The target was a head-tail connector protein from Lactobacillales, or possibly one domain of it: MLRPDVVQQLKARMRISHDSEDEYLDSLITASFAYLKRRCGDFSIDDIDENYVGKELVLERAKYTYEGNLEYFDENYQMMIHALSFDLGVEANEETL

The starting design was a 76-residue minibinder: DDDDDRRFQQIMRELSKLFRQWLAAMKAGDLDGASRIVDALSEYLSSATGISPELADHLRRVIDRLRAQVEARRAA

Co-folded model of the target and the binder:
Amino acid sequence: MLRPDVVQQLKARMRISHDSEDEYLDSLITASFAYLKRRCGDFSIDDIDENYVGKELVLERAKYTYEGNLEYFDENYQMMIHALSFDLGVEANEETL
Amino acid sequence: DDDDDRRFQQIMRELSKLFRQWLAAMKAGDLDGASRIVDALSEYLSSATGISPELADHLRRVIDRLRAQVEARRAA
């Protein structure tokens, strides 16, 4: 588990008080990083605490996956996904959305 | 708590709905409409509660960029 502190933040967000799913939650965080890097541009887990938009998106996508709602994530977070693309230097105009 | 989560989700959904409307206006060349949607984004964000000051400041910069894109299209 690369970032046990990020797993604990995800658990706090979802009010999970046990440790029995920590490996699974880590996998959701990892998958969400991979997705957002592919869509928005490269960013590092080492810098995540300085990237408020990227961190929110990673945690919210992991939460949506955990809750069985992943199909709604892109629609509900399109403005923040655009904001992350802008931060990472990908041109985010009508052609890239 | 669940009410805070629900409020945050609602804010994100509303901002994203307005952003999609802005995209549609820009694609249609409706620059006056796009400008009105930027105003609506700004007003909604100003009234929103339950997001951190850091995130709110970031989203304001994004909204400012959307306005700048409308103005750049007008000047071209």

The binder's first and third helices lay across a mostly helical site. On the target, Tyr77, Met79, Met80, Ala83 and Phe86 offered a largely nonpolar surface, with Tyr52 and Val53 alongside. Polar partners included Arg15, Glu60, Tyr64, Gln78 and Asp87. Every structure and outcome here was computed, and none was measured.

## Round 1: Leu55 and Gln69

The binder received methionine in place of Leu55, which rested on the target's Met80, and alanine in place of Gln69, which grazed the target's Ala92. The variant was predicted to associate less readily than the starting design, which remained the current lead.

Met55 kept the Met80 contact and reached the target's Glu56, while Ala69 had no steady partner. Farther off, binder Phe8 left target Tyr77 and binder Gln9 lost its hydrogen bond to target Tyr64. The fit may have loosened, but neither replacement could be singled out.

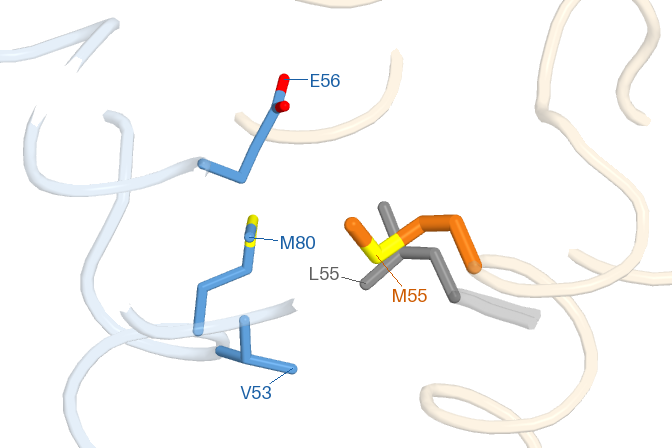
Methionine in place of Leu55 near target Val53, Glu56 and Met80, with the old side chain gray, the new one orange and the target's residues blue. Throughout, dashed lines are the polar contacts of just the one model drawn; a bond that most other predictions lack is treated as absent in the text.

## Round 2: Met12

Next came glutamine in place of Met12, which lay against the target's Tyr77 and Met80. Predicted affinity stayed about level, and the current lead stood.

Gln12 touched the same residues, although binder Gln9 again lost its bond to target Tyr64. Glutamine resembles methionine in length and flexibility, so shape may have mattered more here than polarity.

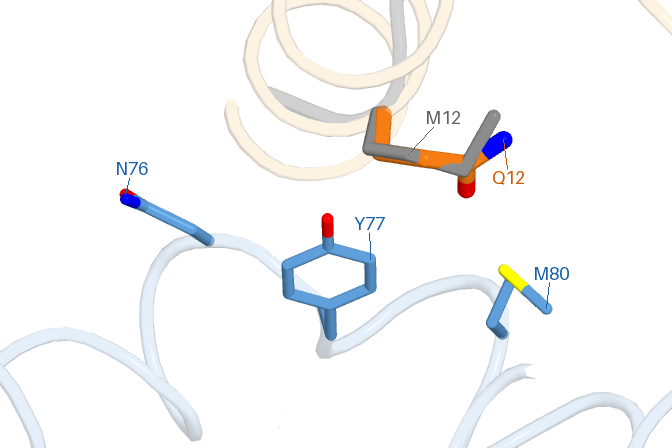
Glutamine in place of Met12, beside target Asn76, Tyr77 and Met80.

## Round 3: Val62

This round put glycine in place of Val62, a third-helix residue touching the target's Met79 and Ala83. The variant showed better predicted binding and became the current lead.

Gly62 only brushed Met79, but binder Arg65 gained a salt bridge to target Asp87, and binder Leu66 settled onto Met79. Glycine usually destabilizes a helix, yet removing the branched side chain may have let this one sit closer to the target.

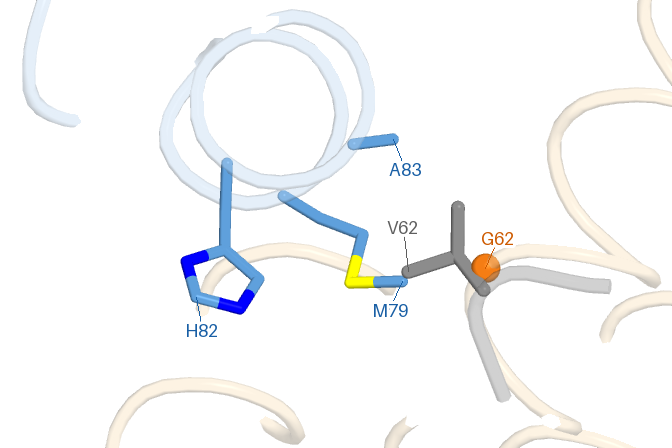
Glycine in place of Val62, facing target Met79, His82 and Ala83.

## Round 4: Asp5 and Phe19

The replacements were arginine in place of Asp5, which paired with the target's Arg15, and asparagine in place of Phe19, which nestled against the target's Gln78, Met79 and His82. Predicted recognition was far poorer than in the current lead, and both were dropped.

The variant could not be placed reliably on the target. Arg5 would have set like charges together, and Asn19 would have removed a broad nonpolar surface. Either could have done the damage.

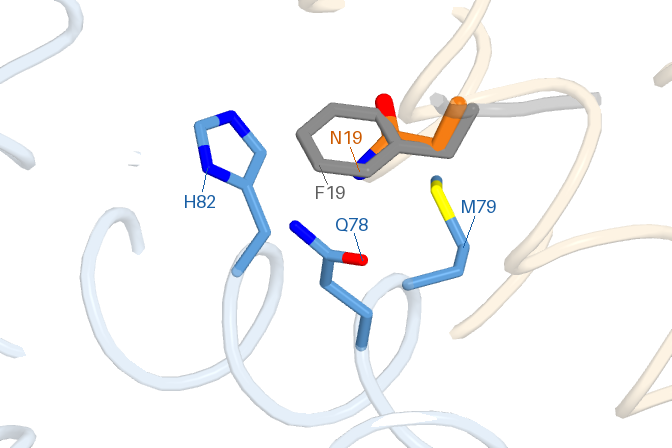
Asparagine in place of Phe19, with the designs superimposed at target Gln78, Met79 and His82.

## Round 5: Ser16 and Arg20

Here the binder took asparagine in place of Ser16 and tyrosine in place of Arg20. Ser16 hydrogen-bonded to the target's backbone at Asn76, Gln78 and Met79, and Arg20 to the target's Glu75 backbone and to Gln78. With these replacements, modelled binding appeared greatly diminished, so the current lead stayed.

No dependable binding arrangement emerged. Bonds to backbone demand precise geometry, which a larger residue at 16 or a rigid ring at 20 could have spoiled.

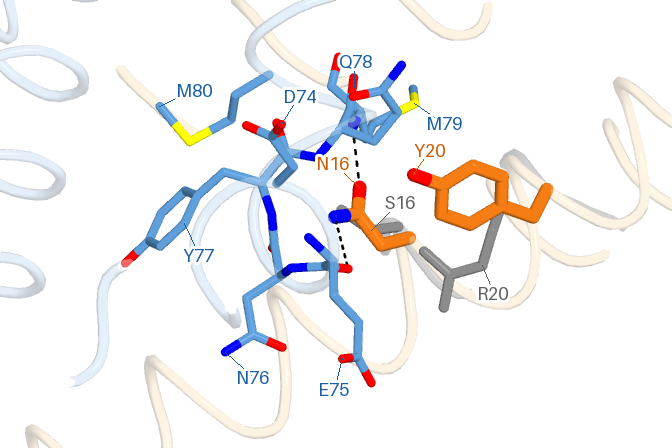
Asparagine in place of Ser16 and tyrosine in place of Arg20, along the target from Asp74 to Met80.

## Round 6: Leu15 and His58

This variant had phenylalanine in place of Leu15, which touched the target's Met79, and tyrosine in place of His58, which touched the target's Val53 and hydrogen-bonded to its Asp87. It was expected to associate less readily than the current lead and was set aside.

Phe15 still met Met79. Tyr58 lost Asp87 but contacted the target's Val53, Ala83 and Leu84, hydrogen-bonding to the backbone of the latter two. The contacts did not explain the decline, though the larger rings may have crowded the interface.

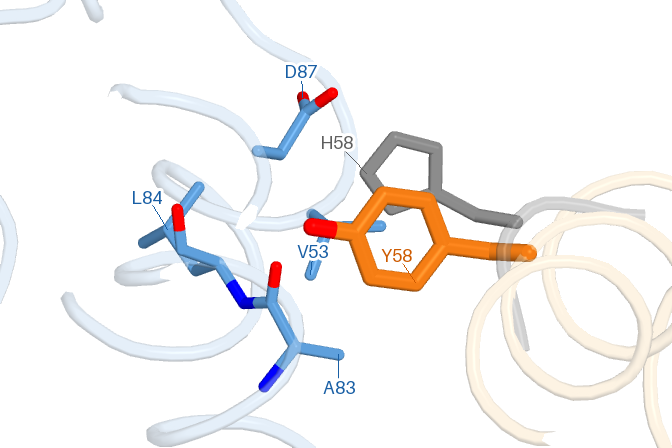
Tyrosine in place of His58, among target Val53, Ala83, Leu84 and Asp87.

## Round 7: Gln10 and His58

The binder received glutamate in place of Gln10, which had no steady target contact, and valine in place of His58, the neighbor of target Val53 and Asp87. Predicted affinity rose sharply, and this variant, still carrying Gly62, became the current lead.

Glu10 also stayed clear of the target. Val58 gave up the Asp87 bond and lay against the target's Val53 and Ala83, while binder Ser52 reached target Tyr52 and binder Leu55 reached Val53. A compact nonpolar residue plausibly suited this patch better than a ring, but neither replacement was tested alone.

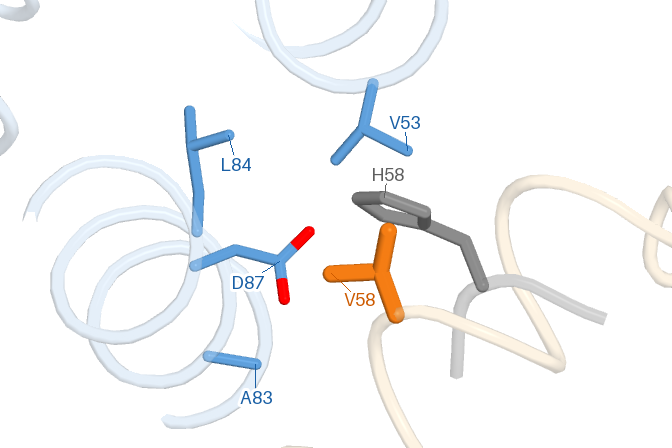
Valine in place of His58, among target Val53, Ala83, Leu84 and Asp87.

## Round 8: Phe19

The only replacement was leucine in place of Phe19, whose ring met the target's Gln78, Met79 and His82. The variant showed far poorer predicted binding and was not kept.

The binder docked differently, with Leu19 against the target's Met79, Ala83 and Phe86. Being nonpolar was apparently not enough, and the ring's size and flat shape probably helped set the binder's position.

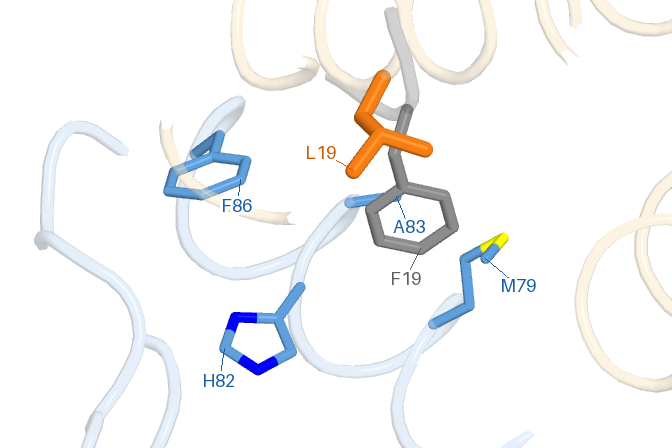
Leucine in place of Phe19, with the designs superimposed at target Met79, His82, Ala83 and Phe86.

## Round 9: Arg65

This round tried phenylalanine in place of Arg65, which leaned on the target's Phe86 and formed a salt bridge with its Asp87. Computed recognition roughly equalled that of the current lead, which kept its arginine.

Phe65 retained Phe86 but could not form the salt bridge. Either that charge pair contributed little, or contact between the rings made up for it.

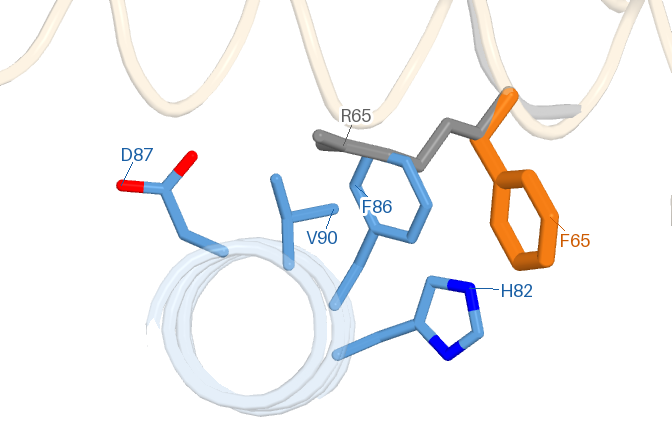
Phenylalanine in place of Arg65, near target His82, Phe86, Asp87 and Val90.

## Round 10: Ser52

The binder took phenylalanine in place of Ser52, a loop residue touching the target's Tyr52. Modelled binding appeared essentially unaffected, and the serine stayed.

Phe52 spread across the target's Tyr52, Val53 and Glu56. The wider contact brought no clear benefit, perhaps because a ring at the edge of the site remained partly exposed.

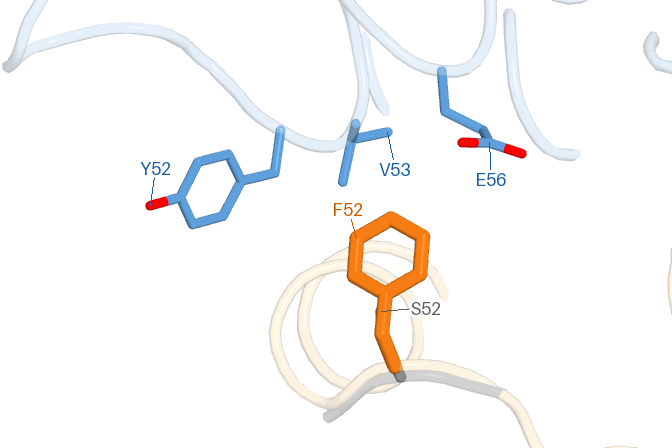
Phenylalanine in place of Ser52, beside target Tyr52, Val53 and Glu56.

## Round 11: Asp2 and Met12

The replacements were tryptophan in place of Asp2, a salt-bridge partner of the target's Arg15, and tyrosine in place of Met12, which lay on the target's Tyr77 and Met80. The variant was predicted to associate far less readily than the current lead and was dropped.

Its position on the target was uncertain. Trp2 removed a charge partner for Arg15, and Tyr12 may have been too bulky for a space that accepted slender glutamine. The two effects could not be separated.

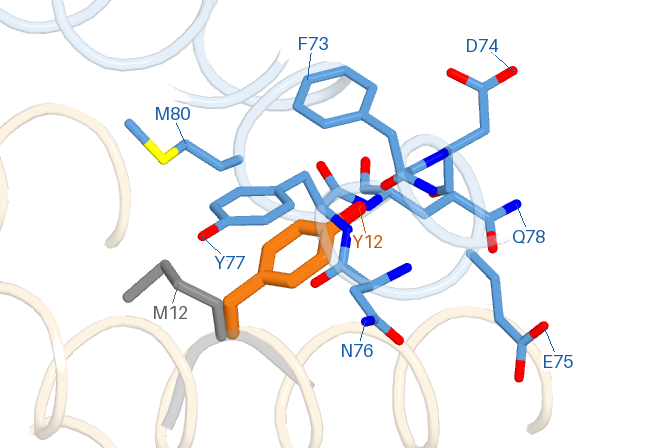
Tyrosine in place of Met12, with the designs superimposed near target Asn76, Tyr77 and Met80.

## Round 12: Leu23

Next was asparagine in place of Leu23, which only skimmed the target's Gln78 in the current lead. Expected affinity hardly moved, and the leucine was retained.

Asn23 made no lasting target contact, suggesting that there had been little to lose here.

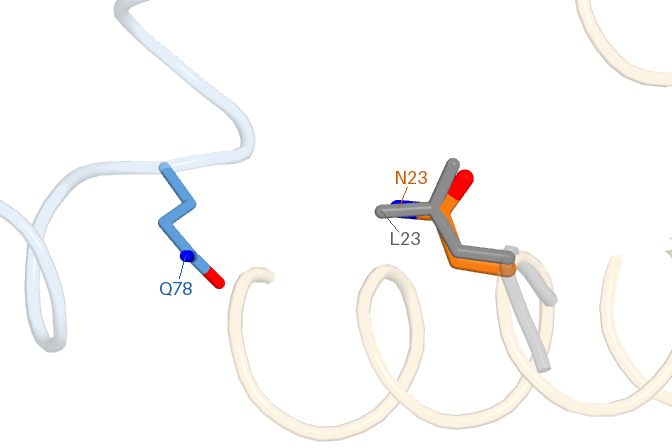
Asparagine in place of Leu23, near target Gln78.

## Round 13: Asp1 and Glu54

This variant had glutamate in place of Asp1, which grazed the target's Arg15, and arginine in place of Glu54, which rested on the target's Tyr52. It showed poorer predicted binding, leaving the current lead unchanged.

Both new residues kept those contacts. Binder Asp5, however, traded its salt bridge with target Arg15 for one with target Lys63, and came close to the like-charged target Glu60. That rearrangement may have been costly, though which replacement caused it was unclear.

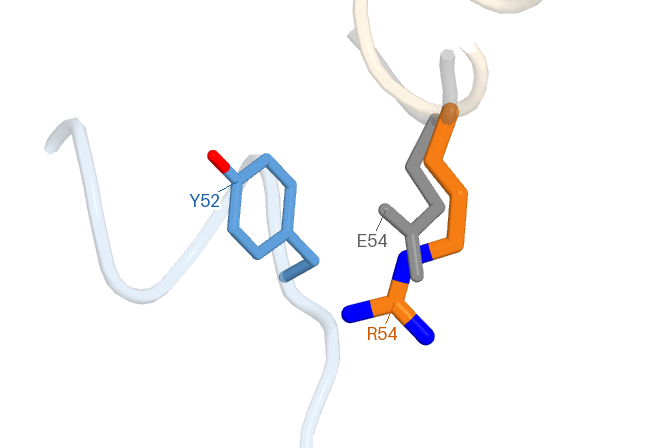
Arginine in place of Glu54, beside target Tyr52.

## Round 14: Asp1

The binder received serine in place of Asp1, on the fringe of the target's Arg15. Predicted recognition was on a par with the current lead, so Asp1 stayed.

Ser1 brushed Arg15 just as lightly. A charge at the binder's tip seemed dispensable, probably because binder Asp2 and Asp5 already paired with that arginine.

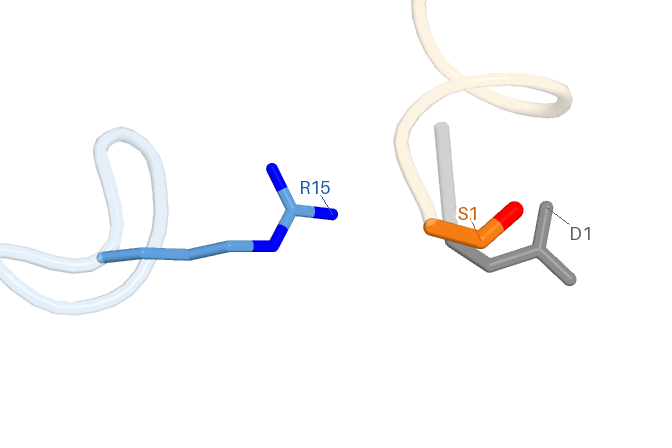
Serine in place of Asp1, near target Arg15.

## Round 15: Leu55

This round revisited methionine in place of Leu55, which now touched the target's Val53 and Met80. With this replacement alone, computed binding appeared little changed, and the current lead stood.

Met55 exchanged Val53 for the target's Glu56. Binder Val58 and Leu59 joined it on Met80, while binder Gln9 lost its bond to target Tyr64, so gains and losses may have cancelled. This hinted that Ala69 contributed to the decline in round 1, although the surrounding design had since changed.

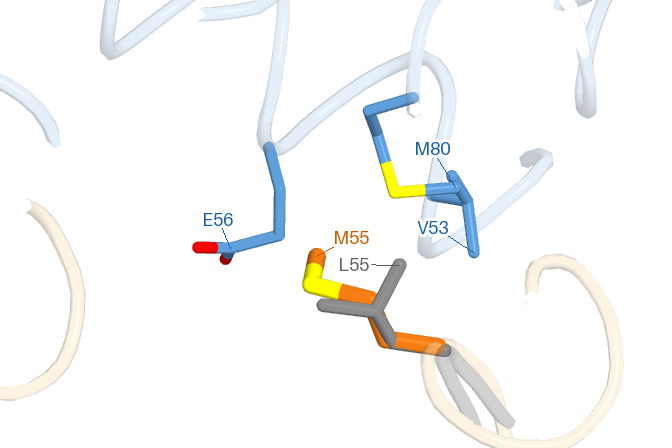
Methionine in place of Leu55, near target Val53, Glu56 and Met80.

## Round 16: Gln9

The replacement was glutamate in place of Gln9, which hydrogen-bonded to the target's Glu60, Tyr64 and Tyr77. The variant was predicted to associate about as readily as the current lead and was not adopted.

Glu9 kept only the Tyr64 bond, while binder Arg13 gained a backbone-to-backbone bond with target Asn76. The glutamine's network may have been worth less than it looked, or the new bond may have compensated.

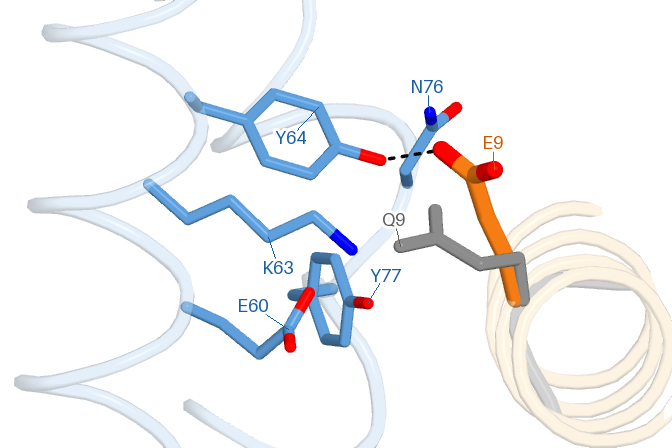
Glutamate in place of Gln9, among target Glu60, Lys63, Tyr64, Asn76 and Tyr77.

## Round 17: Phe19

The binder took serine in place of Phe19, the ring against the target's Gln78, Met79 and His82. Predicted affinity fell steeply, and the phenylalanine stayed.

The binder shifted, leaving Ser19 on the target's Met80. Binder Asp2 and Asp5 lost target Arg15, and binder Phe8 lost target Tyr77. Together with the leucine result, this suggested that Phe19 held the whole first helix in register.

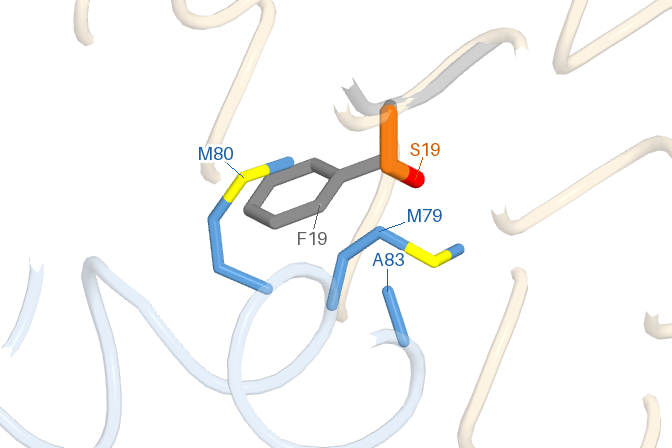
Serine in place of Phe19, with the designs superimposed at target Met79, Met80 and Ala83.

## The best design and its lessons

The best design came from round 7 and carried Glu10, Val58 and Gly62. It was predicted to bind far better than the starting design, with a confidently modelled interface.

Its sequence was: DDDDDRRFQEIMRELSKLFRQWLAAMKAGDLDGASRIVDALSEYLSSATGISPELADVLRRGIDRLRAQVEARRAA

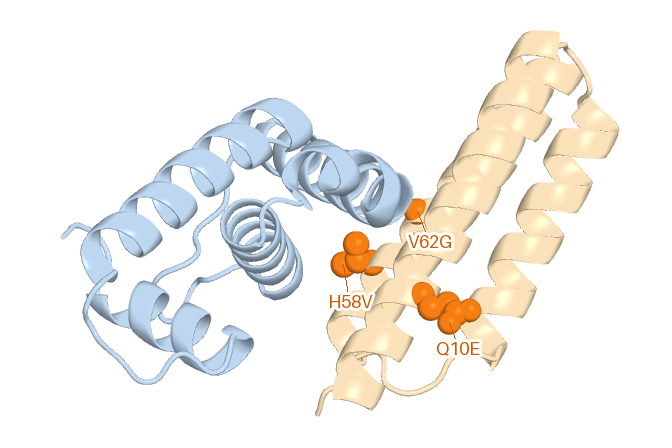
The whole final complex, with the target pale blue, the binder pale orange and side chains that differ from the start as orange spheres.

On the binder's first helix, the predictions favored phenylalanine at 19 against the target's Gln78, Met79 and His82, where smaller residues fared much worse. They also favored keeping Ser16 and Arg20 for hydrogen bonds to the target's backbone, a slender side chain at 12, and acidic residues at 2 and 5 for target Arg15. The setbacks behind those preferences all came from paired replacements, making them less certain.

On the third helix, the predictions favored making room, with glycine at 62 beside target Met79 and, less directly, compact valine at 58 against target Val53 and Ala83. Binder positions 1, 9, 23, 52, 55 and 65 each tolerated a replacement without clear gain. The changes to avoid were shrinking Phe19 and, more tentatively, crowding positions 12, 15, 16 or 58 or removing the acidic partners of target Arg15.